Changes to a minibinder against a Corynebacterium CAP domain protein

The target is a CAP domain-containing protein from Corynebacterium hindlerae.

Target sequence: MRLARLFAPILATAIVAGGAAPAHAQVMGSSQLPPLPAIQLPTFQLSPLPAGSSVPGVTAAPITGNALLDPVLAELNARRVAAGLQPFTYDFGLGETAYNHAVYLNNIHTMDHSGLFMEVIARVPNLGMAVPMWIDSPPHHEVLMDGTLSRVGFGLVFDQSEGRWILVAQFT

Starting binder sequence: MSSNKKPITKEEFEALLDKIDAAKGEEAEALSIELAEHLEQALKSPDPELRKIAVQAFNQMQKKALKEGLAESKKQ

Backbone model:
Amino acid sequence: MRLARLFAPILATAIVAGGAAPAHAQVMGSSQLPPLPAIQLPTFQLSPLPAGSSVPGVTAAPITGNALLDPVLAELNARRVAAGLQPFTYDFGLGETAYNHAVYLNNIHTMDHSGLFMEVIARVPNLGMAVPMWIDSPPHHEVLMDGTLSRVGFGLVFDQSEGRWILVAQFT
Amino acid sequence: MSSNKKPITKEEFEALLDKIDAAKGEEAEALSIELAEHLEQALKSPDPELRKIAVQAFNQMQKKALKEGLAESKKQ
Repeated sequence: MRLARLFAPILATAIVAGGAAPAHAQVMGSSQLPPLPAIQLPTFQLSPLPAGSSVPGVTAAPITGNALLDPVLAELNARRVAAGLQPFTYDFGLGETAYNHAVYLNNIHTMDHSGLFMEVIARVPNLGMAVPMWIDSPPHHEVLMDGTLSRVGFGLVFDQSEGRWILVAQFT
Repeated sequence: MSSNKKPITKEEFEALLDKIDAAKGEEAEALSIELAEHLEQALKSPDPELRKIAVQAFNQMQKKALKEGLAESKKQ
């Protein structure tokens, strides 16, 4: 697969004019759409082989399709399993709607919820802060640990003007 | 992460992008994982040209991941 199309040149002006902004988190109230069946998850696996670990096998493909988001999903699901819950199944449809909302939030500079799904949002200077921050916030914690939810999708955008990730997680 | 302070330079990041563009299959995927490991640092680099290229690379990676993930979901 050629990746030239991934890197077509677009001159983006760096608009980061301040230091790191504080992390923001937002919880949406219940969106009452029933989850779609979670039977269409791609099962495409390649393991990255870390230097400090010996794991025989092939390079793992990212489960989310995005190597930045796979650790986020892994941490979220590790915390769910530790709480006695099933891990979320990744949903690329939710990923698409979450991405569209993250783009909207970045364009309009807002934290408004989409109104479409159960949803948590973070604006964080480091992506690894999102799940711990949500877990430490009781309203977000309730969403992440809700045993009636079974699927998740992530949308991720970098807000260059503020030097922060916008991460949207949507659940059904 | 690194015990050595070796931030990626613009030239190294561009070279990695060129390698990914030329690669296929497993090699391209492994190189893309390596790129992702540098992305957060590159996005925050003091070099404004590296920040611009990193934003572009990330946006394209995200769009590709969604497109391919949705396509794979249909083929299950």

All structures and binding outcomes here come from computed models of the complex, not from measurements.

For binding to the target, E40G is predicted to be strongly detrimental, so the starting design remains the current lead. Glu40, on binder helix 2, lies against target Asn126 and Trp165 and hydrogen-bonds to Trp165 and the Leu127 backbone. Glycine has no side chain to do this, which probably explains why the variant cannot be placed reliably.

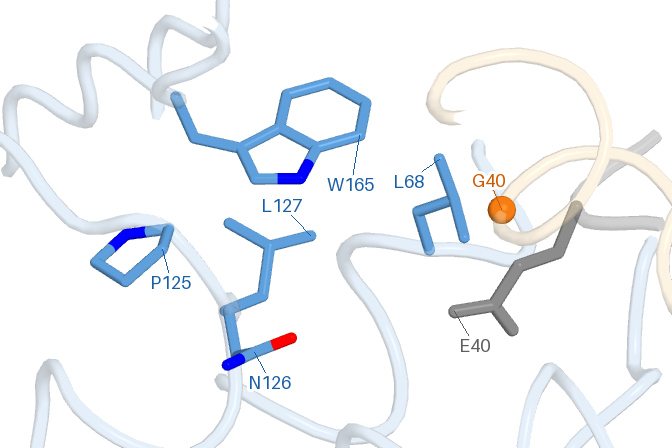
E40G near target Asn126, Leu127 and Trp165, with the old side chain gray, the new one orange and target residues blue. In every panel, a dashed line is a polar contact in that particular model; a bond that most other predictions lack is treated as absent in the text.

D21E/E40N/K52H, modelled against the target, is a large regression from the current lead. No dependable pose emerges. Of the replaced residues only Glu40 has steady contacts, and the shorter, uncharged asparagine may not reach its partners, though the other changes could contribute.

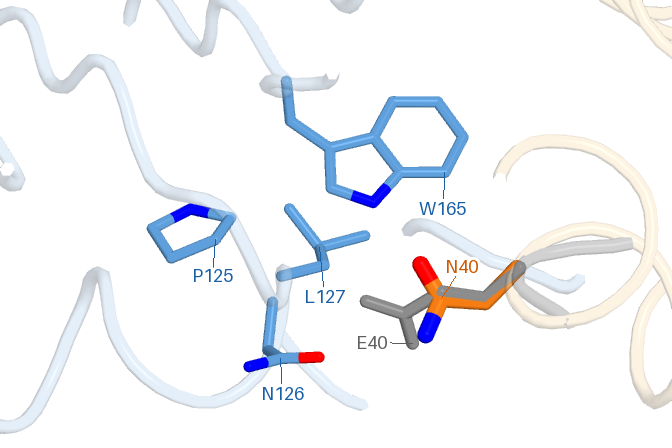
E40N overlaid on the earlier pose, near target Asn126, Leu127 and Trp165.

The L35V/A65Y/E68M variant, built from the current lead, is predicted to be a much weaker binder. Its docking is uncertain. Binder Leu35 and Glu68 have no regular partners, whereas Ala65 on helix 3 sits against target Gly65 and Asn66, a loop that may leave no room for a tyrosine ring.

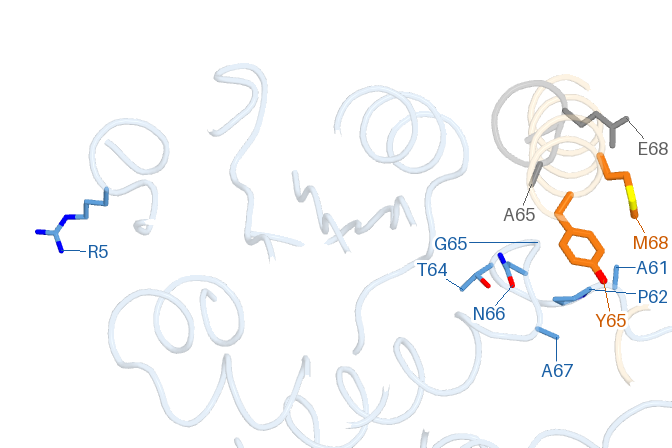
A65Y/E68M with target Thr64, Gly65 and Asn66.

For predicted binding, G25L/E26Y/G69M is very harmful. The binder no longer finds a convincing position. Its Gly25 and Glu26 lack steady contacts, while Gly69 on helix 3 grazes target Phe92, so crowding by methionine is one possible cause.

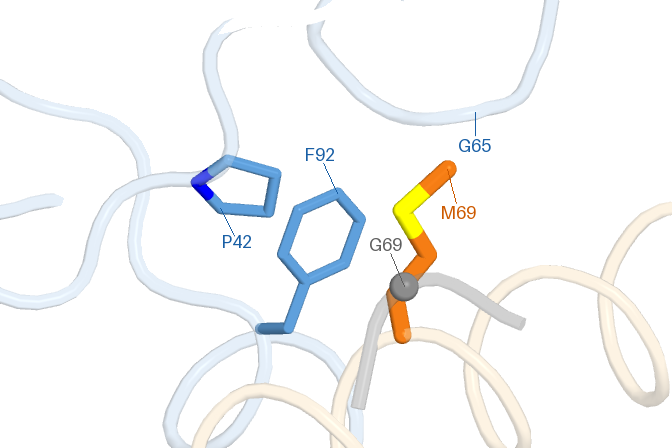
G69M overlaid on the earlier pose, near target Gly65 and Phe92.

K63R, computed against the target, is essentially no change from the current lead. On helix 3, arginine rests against target Tyr99, which lysine only brushes. The pose shifts and binder Asp18 gains a salt bridge to target Arg2, but these contacts bring no evident benefit, and the change is dropped.

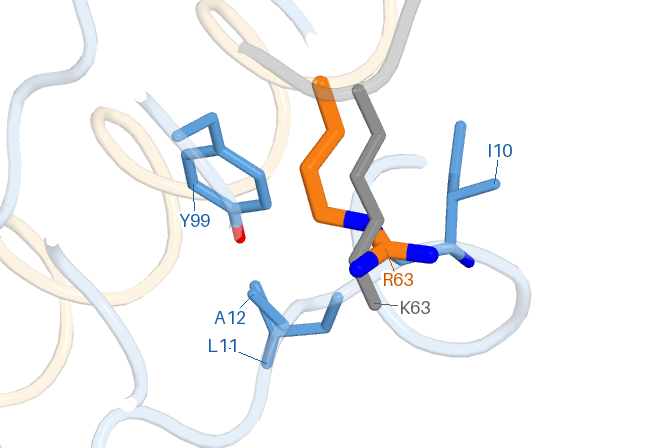
K63R with target Tyr99 and Ile10 to Ala12.

Made from the current lead, the G69I variant is expected to bind far more weakly. The light touch on target Phe92 gives way to an unreliable pose. This single change suggests that binder position 69 cannot accommodate a bulky, branched side chain.

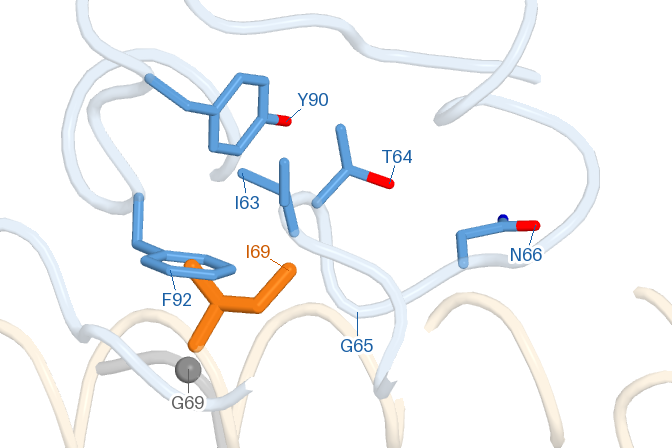
G69I overlaid on the earlier pose, near target Gly65, Tyr90 and Phe92.

For modelled binding, D21E/K64R/G69A is strongly detrimental. Again the docking is unresolved. The first two changes conserve charge at positions without steady contacts, which hints, without proving it, that even a methyl group beside target Phe92 is too much.

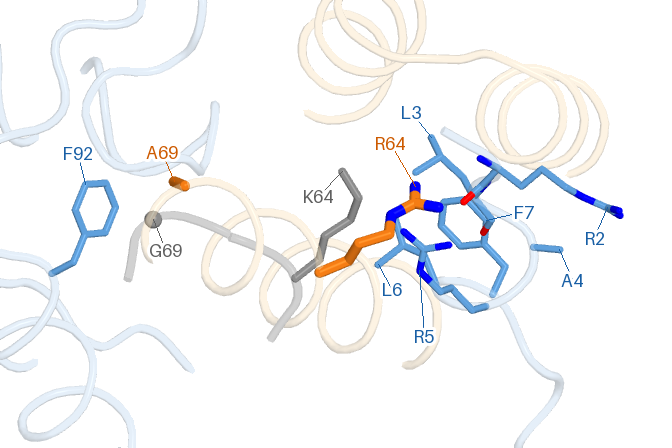
K64R/G69A overlaid on the earlier pose, with target Arg2 to Phe7 and Phe92.

L17P/K52N/V55Q is predicted to be about level with the current lead, and is not kept. On helix 3, Gln55 retains valine's contact with target Gln160 and adds a hydrogen bond. Binder Asn52 skims that residue, and the Arg51 backbone also bonds to it. However, the pose shifts and binder Glu40 loses its packing against target Asn126. That loss, or a proline in helix 1, may offset the gains.

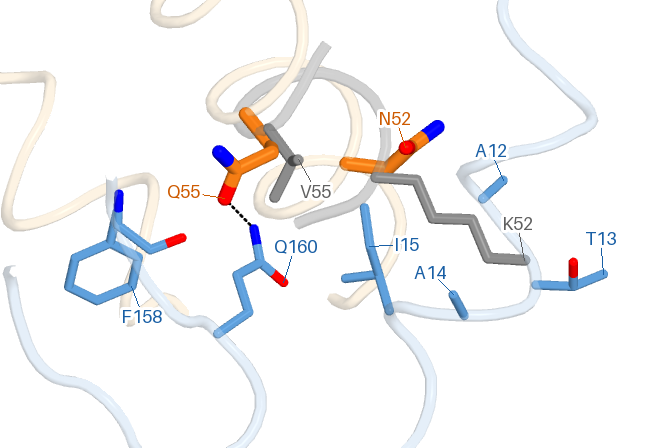
K52N/V55Q with target Phe158 and Gln160.

The A23V/A36D/Q56I variant of the current lead is computed to be a far weaker binder. It has no trustworthy pose. Of the replaced residues only Ala36, on helix 2, consistently meets the target, at Ala67 and Leu68. Burying a carboxylate against this nonpolar pair is the likeliest problem, though it is not tested alone.

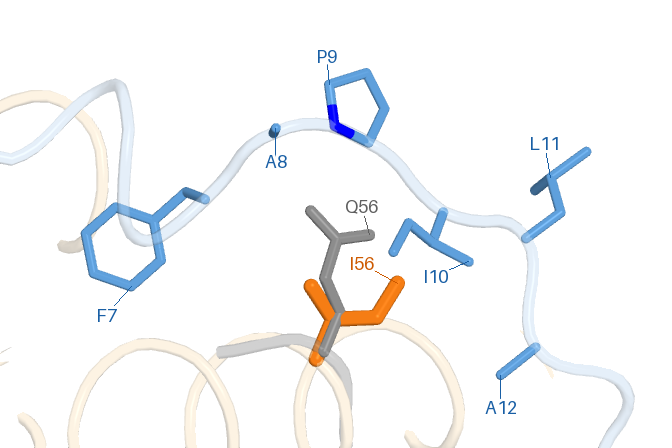
Q56I overlaid on the earlier pose, near target Phe7 to Ala12.

For binding to the target, L43I/R51L/E72I is predicted to be detrimental. The binder's placement becomes doubtful. Its Leu43, on helix 2, normally nestles against target Phe158 and Trp165, while its Arg51 just reaches target Gln160 and its Glu72 has no steady partner. Isoleucine branches closer to the backbone and may fit those rings less well.

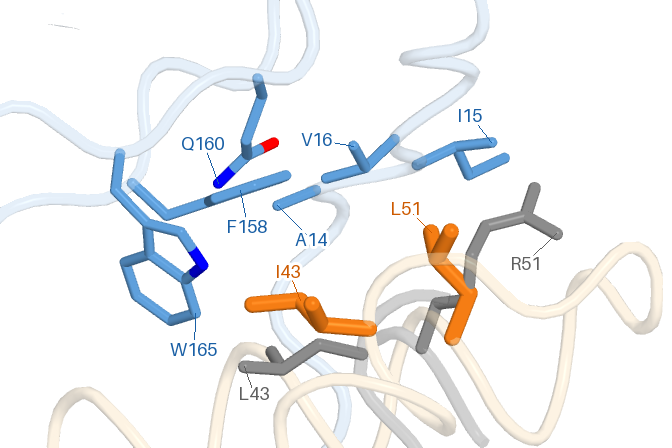
L43I/R51L with target Phe158, Gln160 and Trp165.

K24E/K44H/F58A, modelled against the target, is a large improvement on the current lead, and all three changes are carried forward. His44 on helix 2 keeps lysine's hydrogen bond to the target Pro125 backbone and adds packing against Pro125, Phe158 and Gly163. On helix 3, Phe58 contacts target Leu68, Leu156, Val157 and Trp165, whereas Ala58 retains only Trp165. The pose shifts, and binder Gln62 loses its bond to the target Leu156 backbone. Binder position 24, in a loop, has no steady contact either way. Perhaps the smaller alanine lets the helices reseat while histidine extends the packing, but no variant separates these effects.

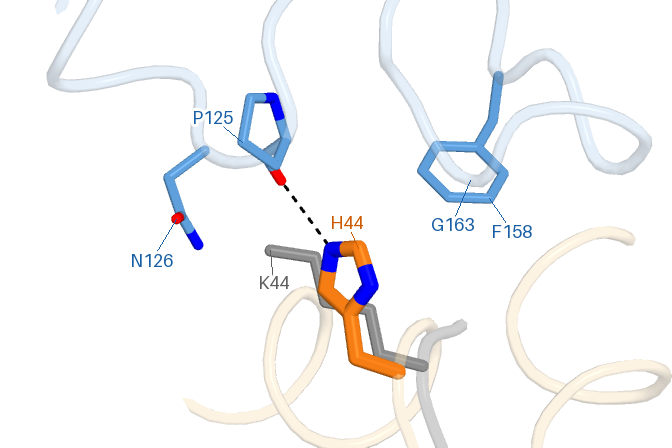
K44H with target Pro125, Phe158 and Gly163.

The H44G/K63R/L66W variant, built from this new lead, is predicted to bind much more weakly. It cannot be docked with confidence. Glycine removes the histidine ring, and tryptophan adds bulk where Leu66 on helix 3 meets target Gly95 and Tyr99. Either could be responsible, since K63R alone is neutral in the starting design.

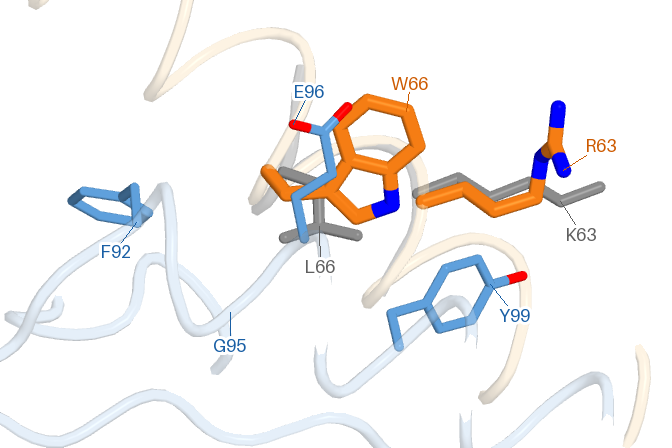
K63R/L66W overlaid on the earlier pose, near target Gly95, Glu96 and Tyr99.

For computed binding, G69I in the current lead is strongly detrimental. This time a pose holds, with Ile69 pressing on target Phe92. Binder Val55 and Asn59 gain contacts with target Phe158, and binder Gln62 with target Gly155. But binder His44 leaves Phe158, and binder Gln62 and Ala65 lose their hydrogen bond and packing, respectively, with target Asn66. The added bulk seems to lever helix 3 out of a better position.

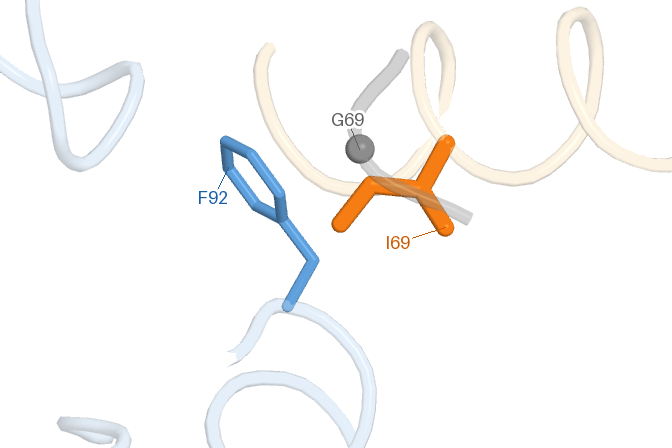
G69I beside target Phe92, with the old binder overlaid on the new pose.

V55N is a predicted improvement on the current lead, and is carried forward. Asn55 preserves valine's packing against target Gln160 and adds a hydrogen bond, as does the binder's Arg51 backbone, although His44 loses its packing on target Pro125. Pairing two amides plausibly suits this loop. Glutamine makes similar bonds in the earlier variant without a net gain, so its extra length or the different surrounding sequence may matter.

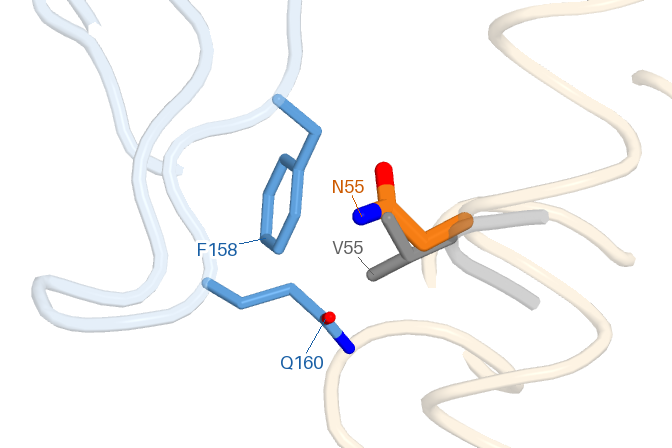
V55N with target Phe158 and Gln160.

Built from the updated lead, the N55V/Q62V/E72A variant is expected to be a far weaker binder. Both new bonds to target Gln160 disappear. On helix 3, Val62 touches target Tyr99 and Leu156 but cannot replace glutamine's hydrogen bonds to Asn66 and the Phe154 backbone, and binder Met61 also leaves Asn66. Binder position 72 stays without contacts, so the lost polar interactions are the probable cause.

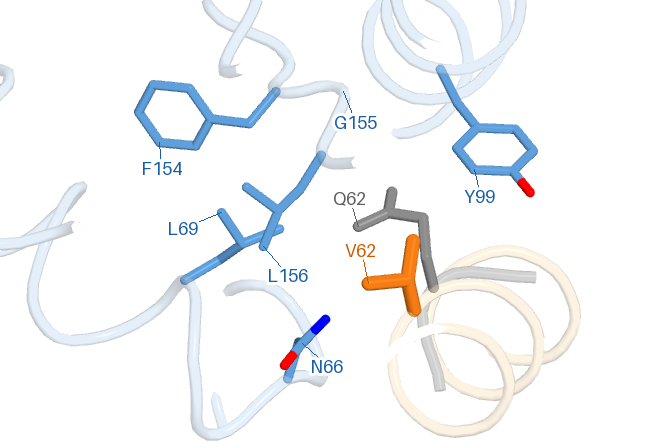
Q62V with target Asn66, Tyr99, Phe154 and Leu156.

For binding to the target, L43K/A65L/L70Q is predicted to be highly detrimental. No credible pose remains, and any of the changes could be at fault. Lysine puts charge against target Phe158 and Trp165, leucine may crowd target Gly65 and Asn66, and glutamine makes the helix 3 contact with target Phe92 and Glu96 more polar.

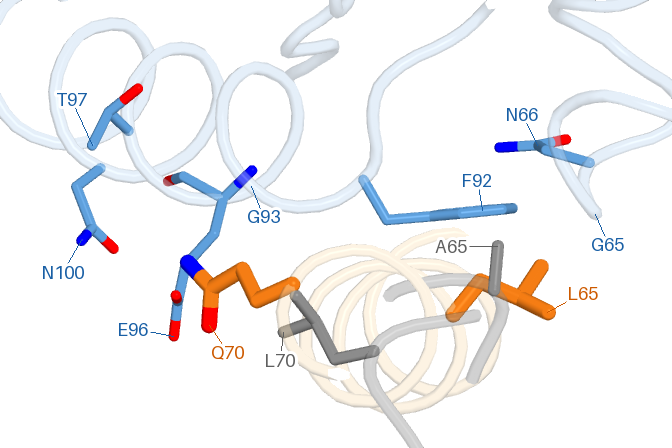
A65L/L70Q overlaid on the earlier pose, near target Gly65, Asn66, Phe92 and Glu96.

The best design overall is K24E/K44H/V55N/F58A, which has a confidently modelled interface and is predicted to bind far better than the start.

Final binder sequence: MSSNKKPITKEEFEALLDKIDAAEGEEAEALSIELAEHLEQALHSPDPELRKIANQAANQMQKKALKEGLAESKKQ

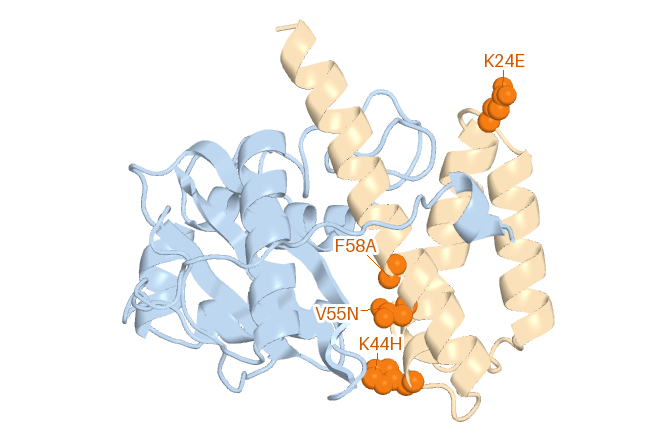
The final complex, with the target pale blue, the binder pale orange and side chains that differ from the start as orange spheres.

The predictions favor an interface carried by binder helices 2 and 3. On helix 2, they favor nonpolar Ala36 and Leu39 against target Leu68, Glu40 bonding to target Asn126, Leu127 and Trp165, and Leu43 and His44 around target Phe158. On helix 3, they favor amides at Asn55 and Gln62, facing target Gln160 and Asn66 respectively, small side chains at 58 and 65, and leucines at 66 and 70 along the target helix from Phe92 to Tyr99. His44 and Ala58 are supported only in combination, alongside Glu24.

The clearest things to avoid are removing the Glu40 side chain and replacing Gly69. With less certainty, because the changes come in groups, the predictions also disfavor charge at binder position 36 or 43, bulk at 65, and loss of hydrogen bonding at 62.